# Substitutions in a minibinder against a Bacillus adhesin

The target is an adhesin from Bacillus, possibly a single domain of it.

Target sequence: MVITESAKQMLTRIIKEQNADGIRFYFAGQGCCGPQLGITLDAPEADDEIKVINGIQVAFDKRILNMTTDVTLDQQGGQLALLGGGDNGCC

Starting binder sequence: SNRTEIVVVKKEGDGYRFREPEFARGNPELRRLFDELGRASSRREAERIMREIYRALPDGKNIAFMLVPKKKQ

All structures and effects on binding described here are computed predictions, not laboratory measurements.

## 1. Asn62Leu

Binder loop residue Asn62 grazes target Gln36 and Asn88. With leucine, predicted affinity is essentially unchanged, and the starting design remains the current lead. Leu62 makes no lasting contact, suggesting that the original ones contribute little.

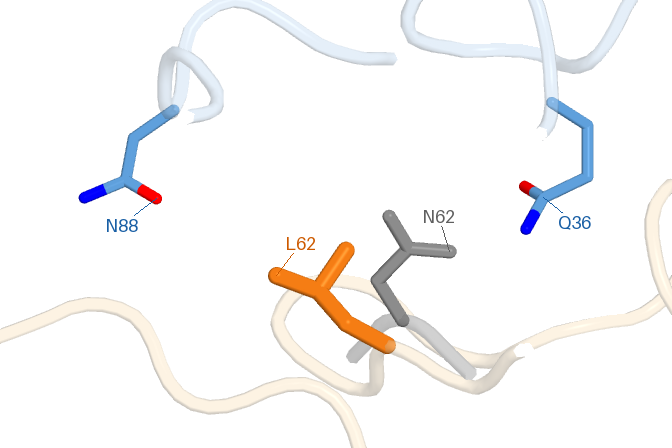
Asn62Leu near target Gln36 and Asn88, with the old side chain gray, the new one orange and target residues blue. The close-ups each come from a single predicted structure, whose polar contacts are dashed; the description keeps to bonds found in a majority of the models.

## 2. Ile6Trp + Asp59Ile + Asn62Ser

Ile6, in the binder's first strand, lies against target Ile39, Leu80, Ala81 and Leu82 and shares a backbone hydrogen bond with Leu80. Binder loop residues Asp59 and Asn62 brush target Cys90/Cys91 and Gln36/Asn88, respectively.

Predicted affinity falls sharply, and the variant is discarded. No reliable bound arrangement emerges. Tryptophan may be too bulky for this hydrophobic site, although its effect is not isolated.

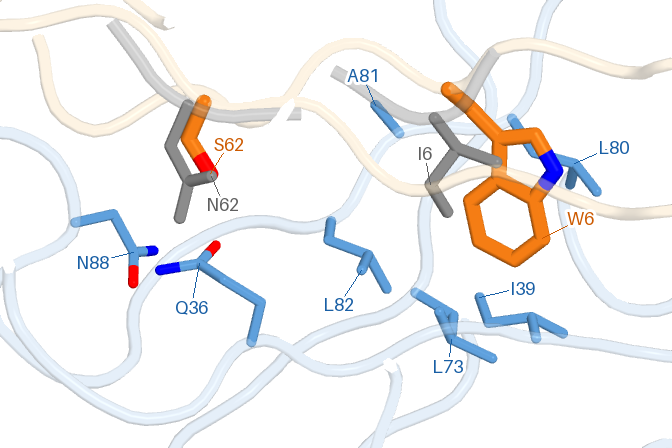
Ile6Trp and Asn62Ser with target Gln36, Ile39, Leu80, Leu82 and Asn88.

## 3. Ala64Val

Ala64, in the binder's third strand, scarcely reaches target Leu37 and Leu82. Valine is expected to enhance affinity, and this variant becomes the current lead. Val64 nestles against target Leu37, Gly38, Ile39 and Leu82, probably filling hydrophobic space that alanine leaves empty.

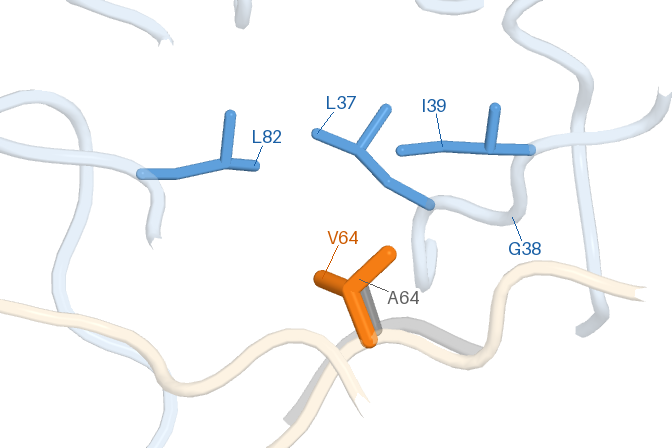
Ala64Val with target Leu37, Gly38, Ile39 and Leu82.

## 4. Thr4Val + Val68Gln + Lys70Pro

In the binder, Thr4 forms a backbone hydrogen bond with target Leu82, Val68 rests on target Ile14, Gln18 and Leu41, and loop residue Lys70 skims Gln18. Together, the substitutions lower predicted affinity and are not kept.

Val4 preserves the backbone bond, Pro70 grazes target Asp42, and binder Asp59 gains a hydrogen bond to the target Cys91 backbone. Gln68 hydrogen-bonds to target Gln18 but loses Ile14 and Leu41. That loss of nonpolar contact is a plausible but unisolated cause.

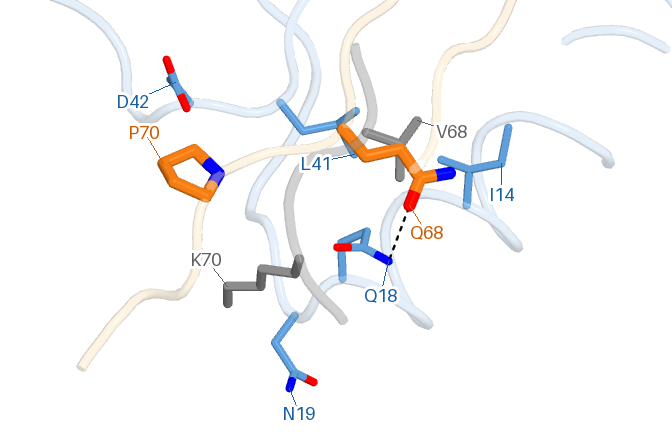
Val68Gln and Lys70Pro with target Ile14, Gln18, Leu41 and Asp42.

## 5. Tyr54Asn

Tyr54, in the binder's second helix, contacts target Ala28 and Gln36 and hydrogen-bonds to the Leu37 backbone. Asparagine leaves predicted affinity about level, so the current lead stands. Only the Gln36 contact survives, implying that the others are dispensable.

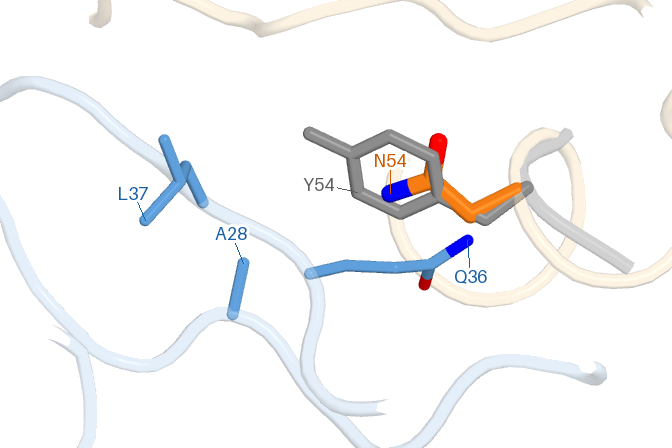
Tyr54Asn with target Ala28, Gln36 and Leu37.

## 6. Ile6Leu + Asp59Leu + Val64Arg

Binder Ile6 lies along target Leu80 to Leu82, Asp59 brushes target Cys91, and Val64 sits against target Leu37 to Ile39 and Leu82. This combination is expected to reduce affinity and is dropped.

Leu6 trades target Ala81 and Leu82 for Ile39, while Leu59 only grazes target Gly89. Arg64 gains a hydrogen bond to target Gln36 and a salt bridge with Asp87, but loses Gly38 and Ile39. Binder Leu67 and Lys71 also gain contacts. Poorer hydrophobic fit may outweigh these additions, though no single substitution can be blamed.

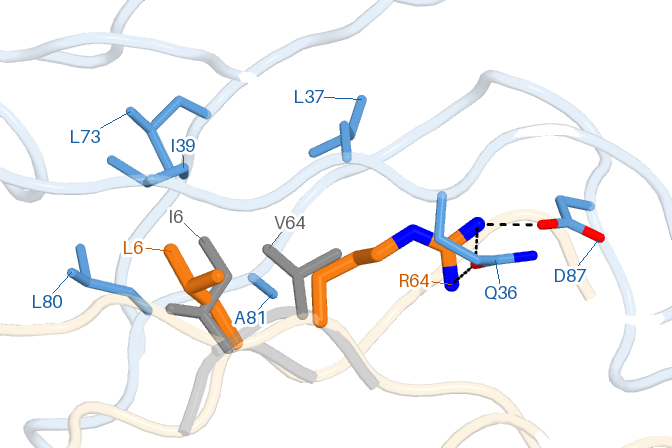
Ile6Leu and Val64Arg with target Gln36, Leu37, Ile39, Leu80 and Asp87.

## 7. Tyr54Arg

Arginine replaces binder Tyr54, which touches target Ala28, Gln36 and the Leu37 backbone. Predicted affinity hardly moves, and tyrosine stays. Like asparagine, arginine retains only the Gln36 contact, so the position appears tolerant of both size and charge.

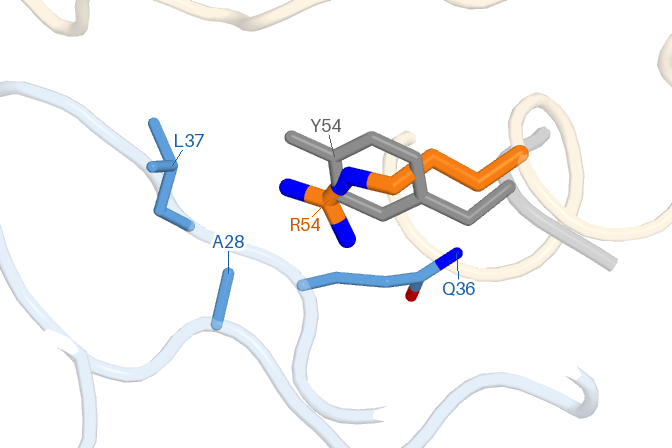
Tyr54Arg with target Ala28, Gln36 and Leu37.

## 8. Ile6Val

Binder Ile6 contacts target Leu80, Ala81 and Leu82, with a backbone hydrogen bond to Leu80. Shortening it to valine has little effect on predicted affinity, and the current lead is retained. Val6 keeps all these interactions, perhaps because it shares isoleucine's strand-favoring branch at the beta carbon.

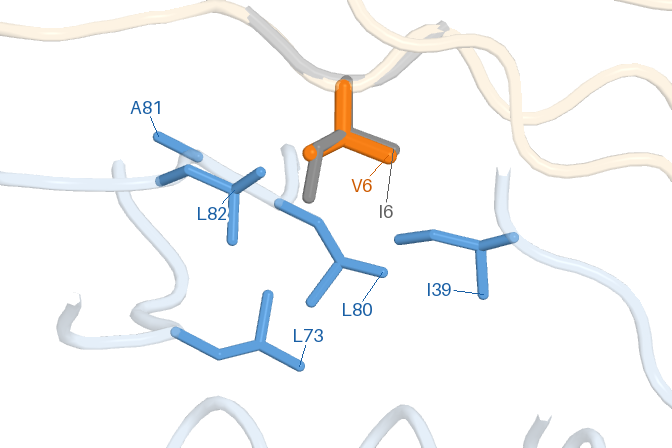
Ile6Val with target Ile39, Leu80, Ala81 and Leu82.

## 9. Arg3Glu

Arg3, in the binder's first strand, hydrogen-bonds to target Gln76 and leans on Ala81 and Leu83. Reversing the charge gives similar predicted affinity and is not carried forward. Glu3 loses the hydrogen bond but keeps the other contacts, suggesting that neither the bond nor the positive charge is needed.

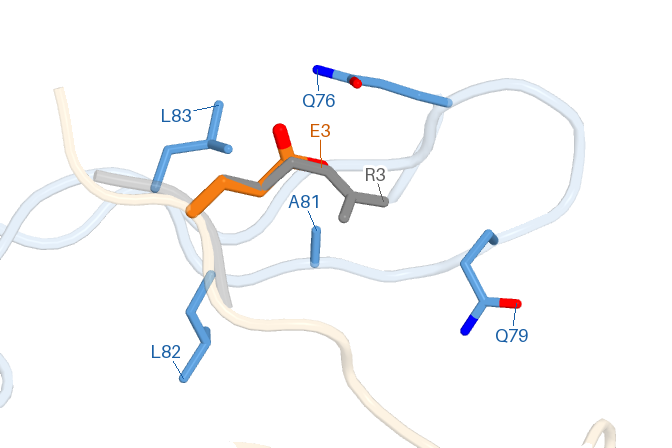
Arg3Glu with target Gln76, Ala81 and Leu83.

## 10. Asn2Ser

Binder loop residue Asn2 touches target Gly84 and hydrogen-bonds to the Gly84 and Gly86 backbones. No appreciable change in affinity is expected with serine, and asparagine remains. Ser2 bonds to both glycines too, so a smaller polar residue seems sufficient.

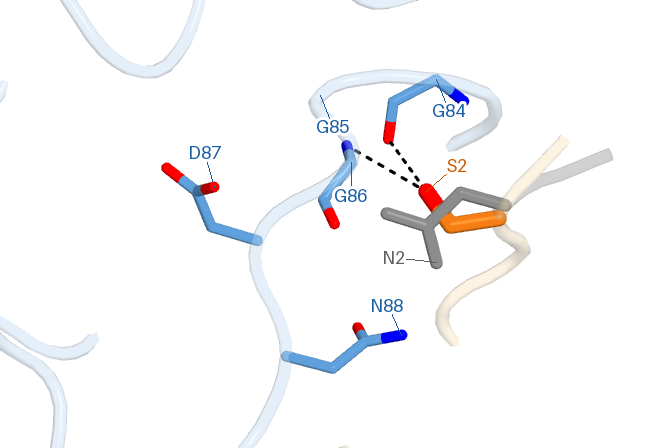
Asn2Ser beside the target loop from Gly84 to Asn88.

## 11. Lys10Tyr

Lys10, in the binder's first strand, forms a salt bridge with target Glu17. Predicted affinity holds steady with tyrosine, leaving the current lead in place. Tyr10 gives up the bridge and only skims target Met10 and Ile14, so the ion pair probably adds little.

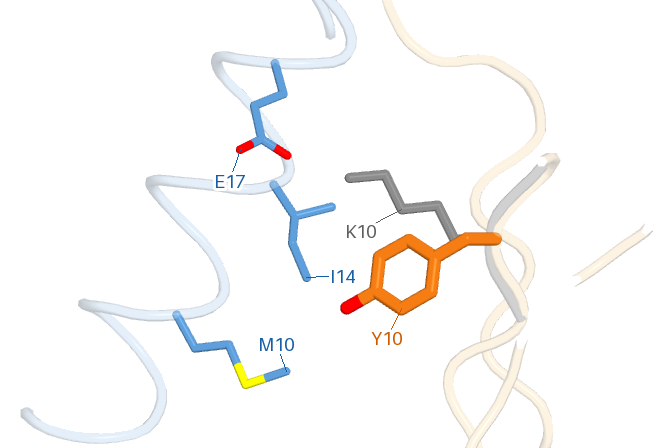
Lys10Tyr with target Met10, Ile14 and Glu17.

## 12. Ile6Leu

Leucine alone now replaces binder Ile6, which lies along target Leu80 to Leu82. Predicted affinity falls, and isoleucine is kept.

Leu6 loses target Leu82 and the backbone bond to Leu80. Binder Asn2 also loses its contact and backbone bond with target Gly84, and binder Arg3 leaves target Ala81. Because valine is tolerated, the likely cause is the loss of beta branching, which may loosen the strand pairing. This substitution could also account for the predicted decline in variant 6.

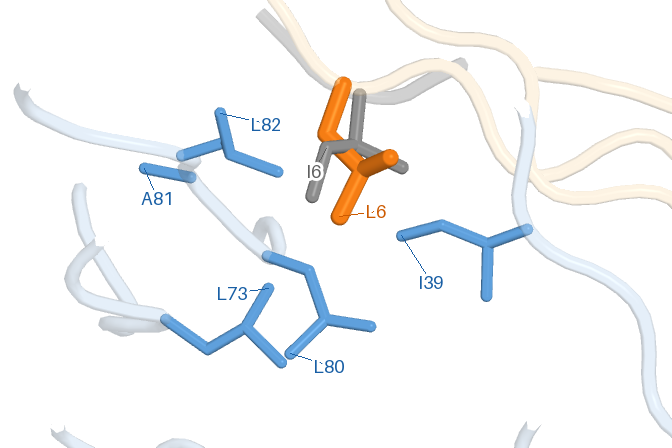
Ile6Leu with target Ile39, Leu80, Ala81 and Leu82.

## 13. Val8Ala

Val8, in the binder's first strand, makes marginal contact with target Leu80. Alanine is roughly neutral for predicted affinity and is not adopted. Ala8 has no persistent target contact. Binder Ile6 gains a backbone hydrogen bond to target Gln79 while binder Met66 loses target Leu11, changes that may offset each other.

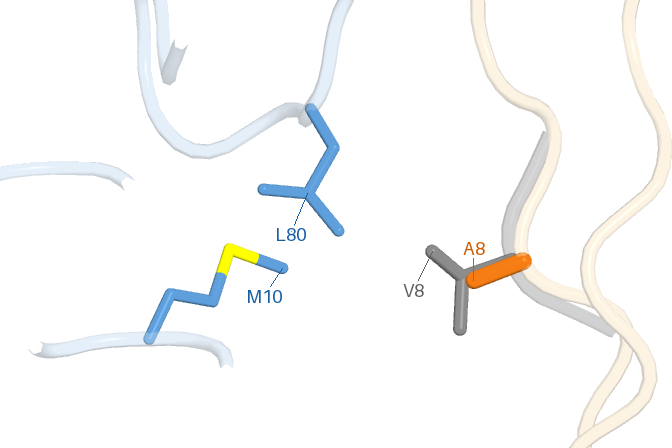
Val8Ala with target Met10 and Leu80.

## 14. Met66Phe

Met66, in the binder's third strand, sits among target Leu11, Ile14, Ile39 and Leu41. With phenylalanine, predicted affinity is comparable, so methionine stays. The ring keeps these neighbors and adds target Thr40 and Leu80. The contacts do not explain why this brings no gain.

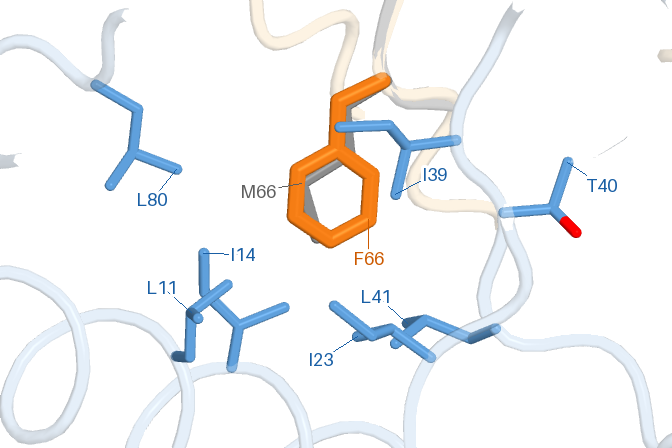
Met66Phe with target Leu11, Ile14, Ile39, Thr40, Leu41 and Leu80.

## 15. Asp59Pro

Binder loop residue Asp59 only brushes target Cys91. Predicted affinity rises with proline, making this variant the current lead. Pro59 settles against Cys91, and binder Lys72 gains contact with target Glu17. The nonpolar ring may suit cysteine better than a carboxylate does, and may also stiffen the loop.

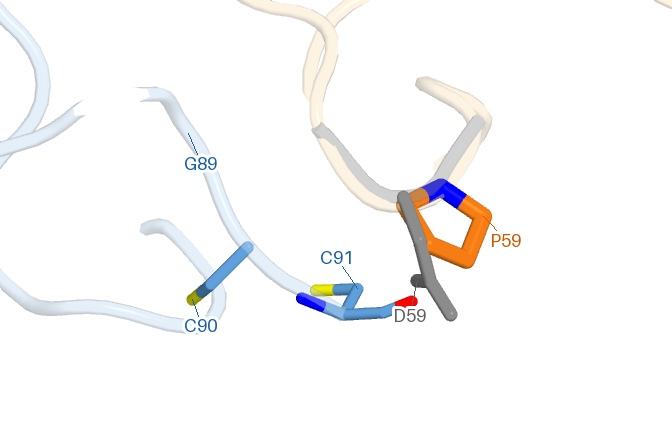
Asp59Pro with target Gly89, Cys90 and Cys91.

## 16. Arg3Val + Glu47Met + Pro69Glu

Binder Arg3 contacts target Gln76, Ala81 and Leu83. Glu47, in the binder's second helix, has no steady partner, and binder loop residue Pro69 grazes target Gln18 and Leu41. The combination is expected to enhance affinity and becomes the current lead.

Val3 keeps only Leu83, Met47 meets target Tyr26, and Glu69 skims target Gln18 and Asp42. Binder Lys70 gains target Ala20 and a hydrogen bond to the Asn19 backbone, while binder Lys71 forms a backbone hydrogen bond to Asp42. Binder Ile6 loses target Ile39, and binder Met66 and Val68 lose target Leu41. The methionine–aromatic contact and the better-anchored tail may both help, but neither is isolated.

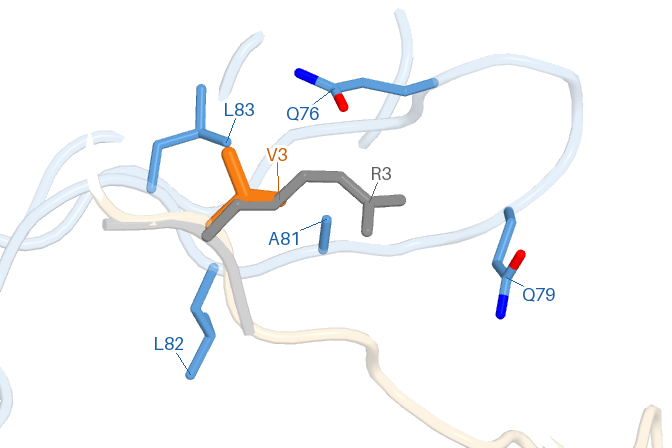
Arg3Val with target Gln76, Ala81 and Leu83.

## Final design and target preferences

The best design carries Arg3Val + Glu47Met + Asp59Pro + Ala64Val + Pro69Glu. Its interface is confidently modelled, and its predicted affinity is far above that of the start.

Final sequence: SNVTEIVVVKKEGDGYRFREPEFARGNPELRRLFDELGRASSRREAMRIMREIYRALPPGKNIVFMLVEKKKQ

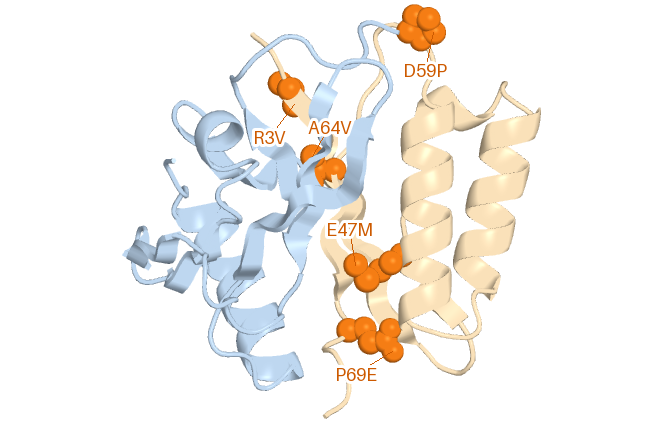
The final complex, with the target pale blue, the binder pale orange and side chains that differ from the start as orange spheres.

The predictions favor a binder that pairs with two target strands through backbone hydrogen bonds: binder Thr4 and Ile6 with target Leu82 and Leu80, and binder Phe65 and Leu67 with target Ile39. Between these strands, they favor isoleucine or valine at binder position 6, valine over alanine at 64, and a large hydrophobic residue at 66. At the edge, they favor proline at 59 against target Cys91. Methionine at 47, facing target Tyr26, is supported only in combination. Binder positions 2, 3, 8, 10, 54 and 62 tolerate the replacements tried.

The clearest substitution to avoid is leucine at binder position 6. Tryptophan there, arginine at 64 and glutamine at 68 are also suspect, although each appears only in a combination with lower predicted affinity. Overall, the predictions favor well-fitted nonpolar side chains and intact strand pairing over extra side-chain hydrogen bonds or salt bridges.